Design review of a minibinder against the Ig-like domain of human neuronal cell adhesion molecule

Target sequence: PTITQQSPKDYIIDPRENIVIQCEAKGKPPPSFSWTRNGTHFDIDKDPLVTMKPGTGTLIINIMSEGKAETYEGVYQCTARNERGAAVS

Starting binder sequence: STTLMIFLRDEEAPLDLSPEELRGMSDDELFRWFMRAVRGSPRGRRNAPALRSGARTIFVLKSRNRALLRRLRRVLRKRGGRYALRIVQ

Modelled complex:
């Protein structure tokens, strides 16, 4: 018997291997998300270890080693915005 | 609200329980012991406001005490999703 997976992008993320910082918001139109760490803008697009889950603000940080983990320490705050306004988590 | 990610290593928050001591602790005792160790560490003191405010907290630990880490992960998971444990190394 052969098992066929149709959508590999739907992998279940193993929480023991990644750090997940949750942020979800609903709105019409659907909101965009931004993050701060310790009050400073956290630039996700320039960090290959960080991914934002599609359709949400949820961050997934691939922690591979002690040294990399330490650089992500801090207090994270999410902001969800659409043309009607913003919500801060 | 906010999410705190805090990194703890053995040198800063010794997670130093023998197998006998671990077997003798209830889940609540282990949780209280762990939280006391976190709050007493340099990084816990640095992040005291977030810890006091009840921020969702992700502990990133490096420790050689595998039995402790396995039990601690289970104990923290049962606390209503407020805590997560990630083990590096």

All structures and binding outcomes here were predicted rather than measured, so experiments might show otherwise.

1. After the binder edits M to F at position 5 and F to N at position 7, predicted affinity was far lower, and the starting design remained the parent. On the binder's first strand, F5 added contacts with target I63, E73 and Y76, while N7 lost the old ring's packing against target E66 and E70. Crowding at 5 or lost coverage at 7 may have contributed.

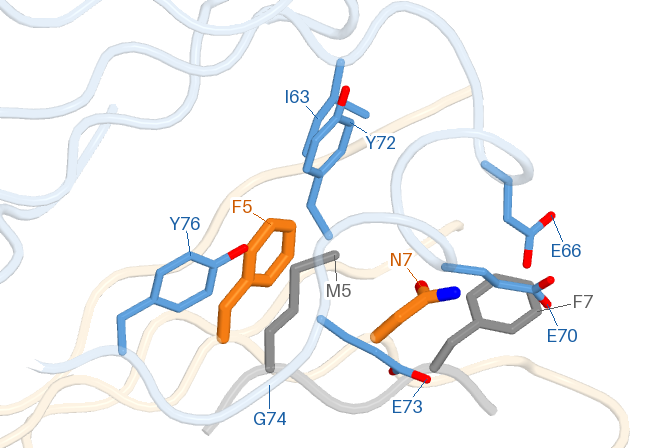
M to F at position 5 and F to N at position 7 near target I63, E66, E70 and Y76, with old side chains gray, new ones orange and target residues blue. These views use one predicted model apiece and draw its polar contacts as dashes; the text follows the consensus of the predictions, so the two can differ.

2. Modelling placed I to L at position 6, N to Y at position 47 and I to V at position 87 above the parent, and all were carried forward. On the third helix, N47 had only grazed the target, whereas Y47 lay against target E73, G74 and V75. L6 and V87 made no lasting contact, so the ring was the likeliest contributor, though never tested alone.

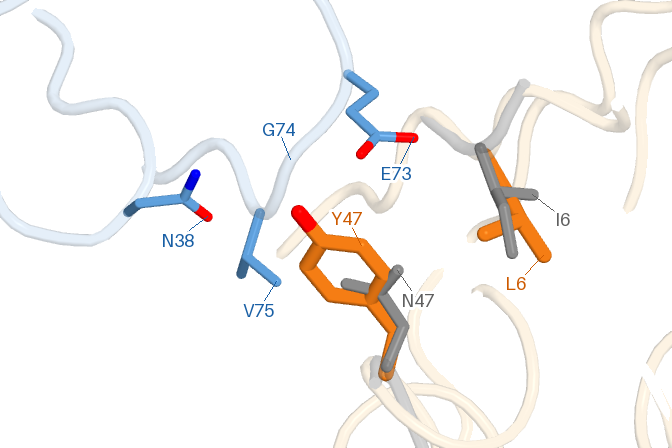
N to Y at position 47 and I to L at position 6, with target N38, E73, G74 and V75.

3. The binder carrying S to G at position 1, M to F at position 5 and R to N at position 43 was predicted to underperform the parent and was dropped. G1 still bonded to target S89, and F5 added target I63. Position 43 exchanged salt bridges to target E70 and E73 for a hydrogen bond to E73, plausibly a poor trade on this acidic patch, though F5 was also suspect.

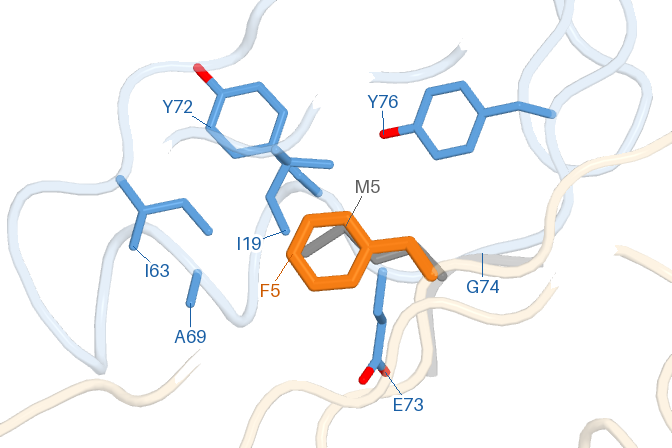
M to F at position 5, among target I19, I63, Y72 and Y76.

4. The sequence containing T to V at position 3 and V to F at position 88 was computed to bind about as tightly as the parent, which was retained. V3 added target Q6 and S7, while F88 moved from target E66 to I63, S65 and A69. The broader packing brought no evident benefit.

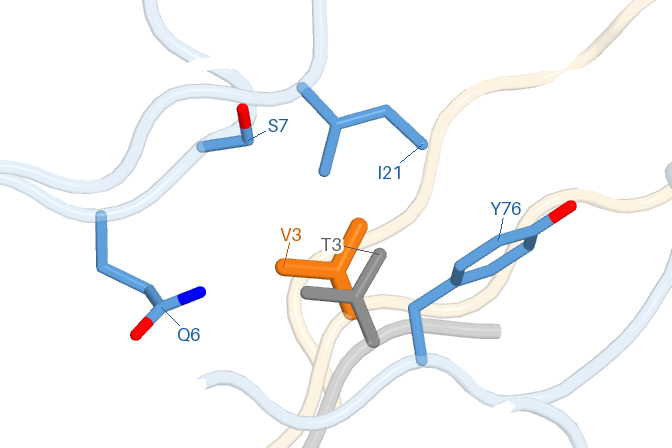
T to V at position 3, with target Q6, S7, I21 and Y76.

5. Between the parent and the variant with I to L at position 58 and Q to R at position 89, predictions favored neither, so the parent stayed. L58 loosened the packing on target I19, and R89 approached the like-charged target R16. New hydrogen bonds from binder S1 and T3 to target Q6 may have compensated.

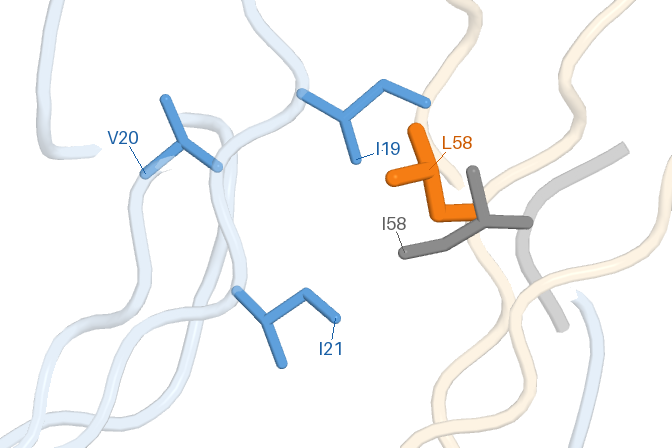
I to L at position 58, beside target I19, V20 and I21.

6. Predicted affinity following M to I at position 5 and P to R at position 49 was higher, making this the new parent. I5 gave up target A69 and Y72 but reached I21, keeping I19, E73 and Y76. Branched isoleucine suits both a strand and this hydrophobic patch. Position 49 stayed off the interface, but removing proline may have steadied the third helix, so credit could not be assigned. Binder R73, R86 and V87 also engaged target E17.

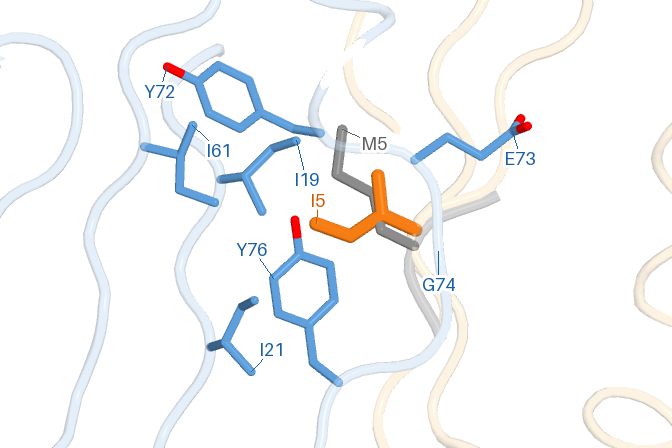
M to I at position 5, among target I19, I21, Y72 and Y76.

7. Modelling put T to Y at position 3 with F to N at position 7 about level with the parent, and neither was kept. Y3 reached target Q22 and W35, and N7 hydrogen-bonded to the backbone of target A69. Losses elsewhere, including binder K62's salt bridge to target E66, perhaps offset these gains.

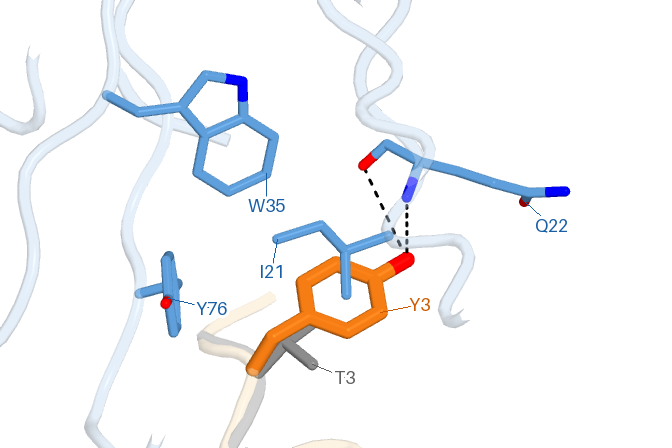
T to Y at position 3, with target I21, Q22, W35 and Y76.

8. Carrying I to M at position 5 and L to I at position 6, the binder roughly matched the parent in predicted binding, and neither reversion was adopted. M5 traded target I21 for Y72, while position 6 still only brushed target E73. This cautioned against crediting I5 alone for the earlier gain.

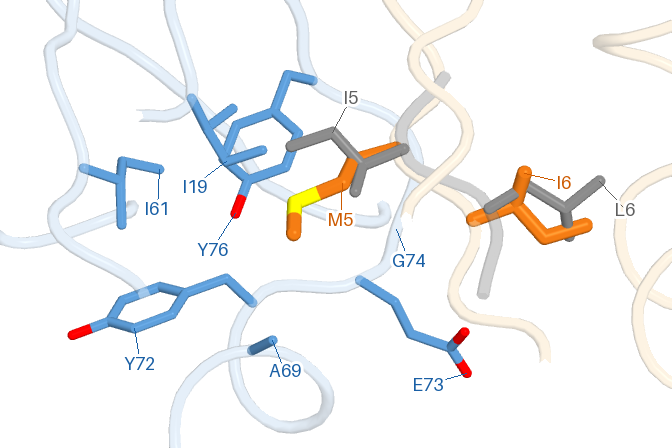
I to M at position 5 and L to I at position 6, near target I19, Y72, E73 and Y76.

9. The sequence with T to I at position 3 and Y to L at position 47 was predicted to bind more loosely and was set aside. I3 added target Q6 and W35, but L47 lost target G74 and V75, keeping only E73. Leucine may have covered this stretch less well than a flat ring, although salt bridges to target E17 and E66 also disappeared.

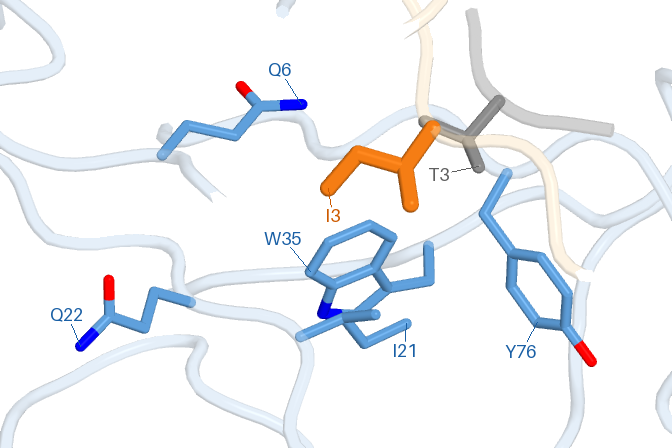
T to I at position 3, with target Q6, I21, W35 and Y76.

10. Of the parent and the variant with Y to H at position 47 and I to W at position 58, neither was the clearly better predicted binder, so the parent stood. H47 only skimmed the surface tyrosine had covered, while W58 kept target I19 and added V20. The two effects may have cancelled.

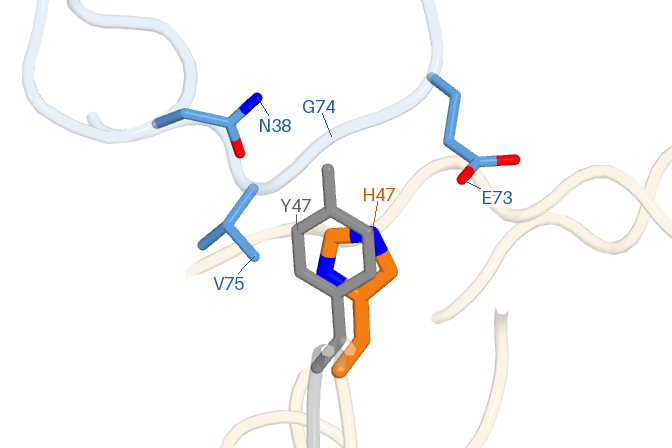
Y to H at position 47, near target N38, E73, G74 and V75.

11. Following P to G at position 14, R to Y at position 66 and R to E at position 77, computed affinity was essentially unchanged, and none was kept. Of these previously noncontacting positions, only 66 reached the target, at Y11. Its fourth-helix neighbors L69 and R70 met target I13 and Y11, without apparent benefit.

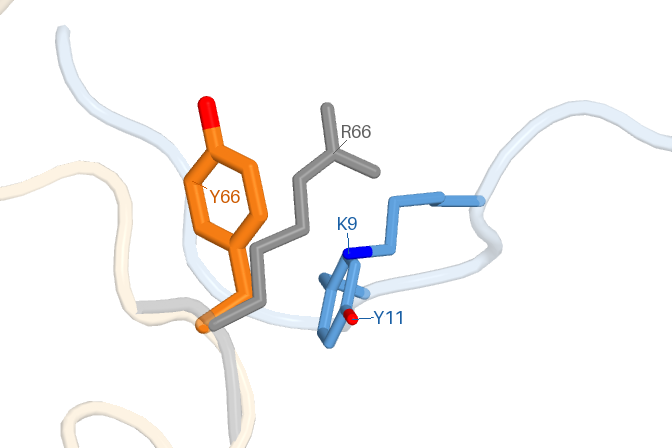
R to Y at position 66 near target K9 and Y11, with the old binder laid onto the new pose.

12. Predictions placed S to Y at position 1, T to F at position 3 and Y to H at position 47 below the parent, which was retained. Y1 gained target I3, and F3 gained target W35. H47 hydrogen-bonded to target E73 but lost tyrosine's packing, and binder T2 and L4 let go of target V75 and G74. Uncovering that stretch possibly outweighed the new aromatic contacts.

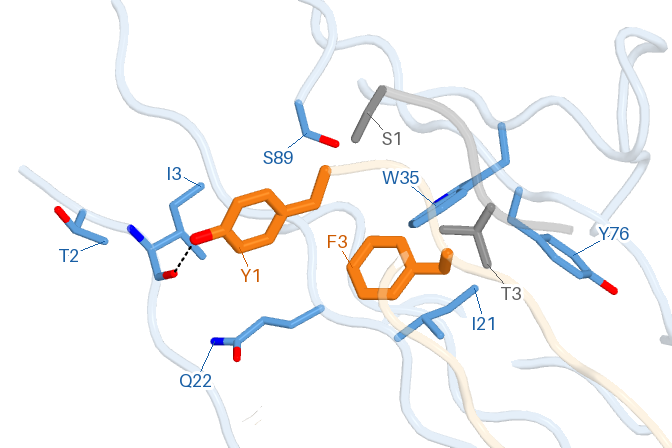
T to F at position 3 and S to Y at position 1, with target I3, I21, W35 and S89.

13. The binder bearing T to H at position 3, L to K at position 6 and F to R at position 7 fell short of the parent in modelled binding and was discarded. H3 added target Q22 and W35, while K6 and R7 formed salt bridges with target E73 and E66, respectively. However, position 7 lost its packing on target E70 and E73, and binder R43 its packing on E73. Exposed charge pairs may not have repaid those losses.

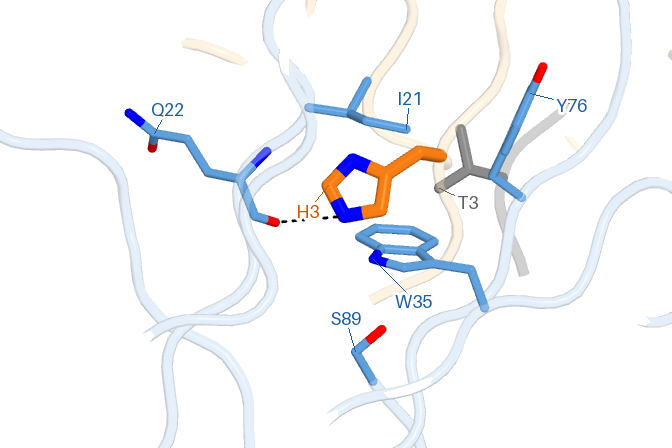
T to H at position 3, with target I21, Q22, W35 and Y76.

14. The sequence containing E to R at position 21 and T to V at position 57 was predicted to bind slightly more tightly and became the parent. Neither position had a stable target contact before or after, so direct contacts did not explain the gain. Valine may have firmed up the second strand, where binder V60 now met target I19.

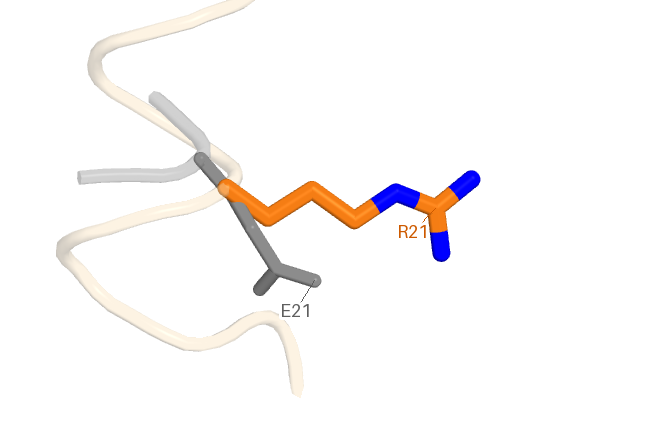
E to R at position 21, with no target residue close enough to draw.

15. Between the parent and the variant with K to R at position 78 and V to I at position 87, the predictions had no real preference, and the parent stayed. Position 78 remained off the interface, and position 87 still bonded to target E17 through its backbone, which either side chain allowed.

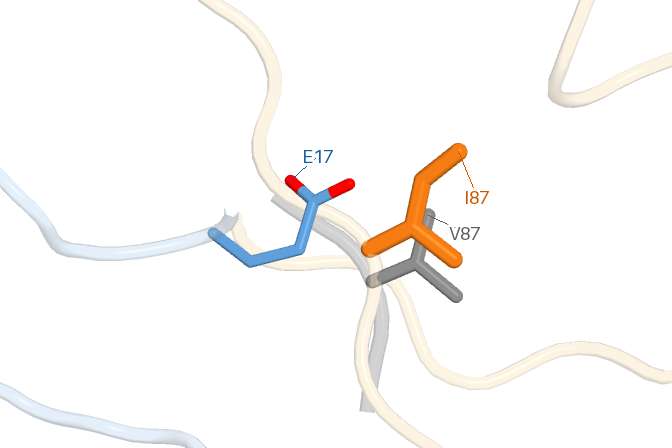
V to I at position 87, beside target E17.

16. Expected affinity after R to F at position 9 and R to H at position 86 was about the same, and neither edit was adopted. F9 replaced salt bridges to target E66 and E70 with packing on E70. H86 left target E17 and spread over P15, R16, N18, I19 and I63, perhaps balancing the lost charge pairing.

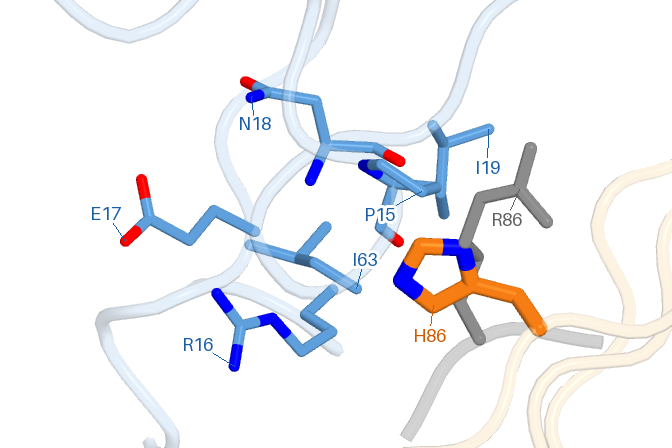
R to H at position 86, with target P15 through I19 and I63.

The best design overall was variant 14, predicted to bind far better than the start, with a confidently modelled interface.

Final binder sequence: STTLILFLRDEEAPLDLSPERLRGMSDDELFRWFMRAVRGSPRGRRYARALRSGARVIFVLKSRNRALLRRLRRVLRKRGGRYALRVVQ

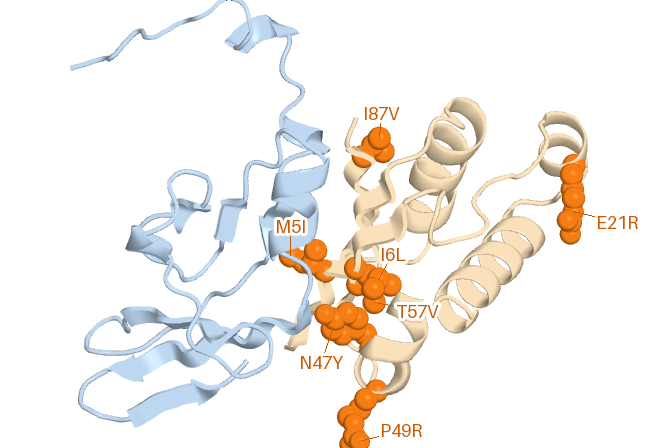
The final complex, with the target pale blue, the binder pale orange and side chains that differ from the start as orange spheres.

The predictions favored a binder whose first strand hydrogen-bonded through its backbone at positions 3, 5 and 7 to target Y76, G74 and E73. Position 5 suited isoleucine or methionine against target I19 and Y76, with hydrophobic side chains at binder positions 58 and 60 also covering I19. Threonine sufficed at 3, and phenylalanine served at 7, though asparagine was tolerated in one variant. Position 47 appeared to want tyrosine across target E73, G74 and V75. Basic binder residues R9, R43 and K62 complemented the acidic patch of target E66, E70 and E73, although R9 was replaceable alongside H86, and binder R73 paired with target E17.

The predictions argued against phenylalanine at 5, asparagine at 43, leucine at 47, and basic residues at 6 and 7 together. Larger side chains at 3 added contacts but never featured in an improved variant. Because every variant combined edits, these single-position preferences remained inferences.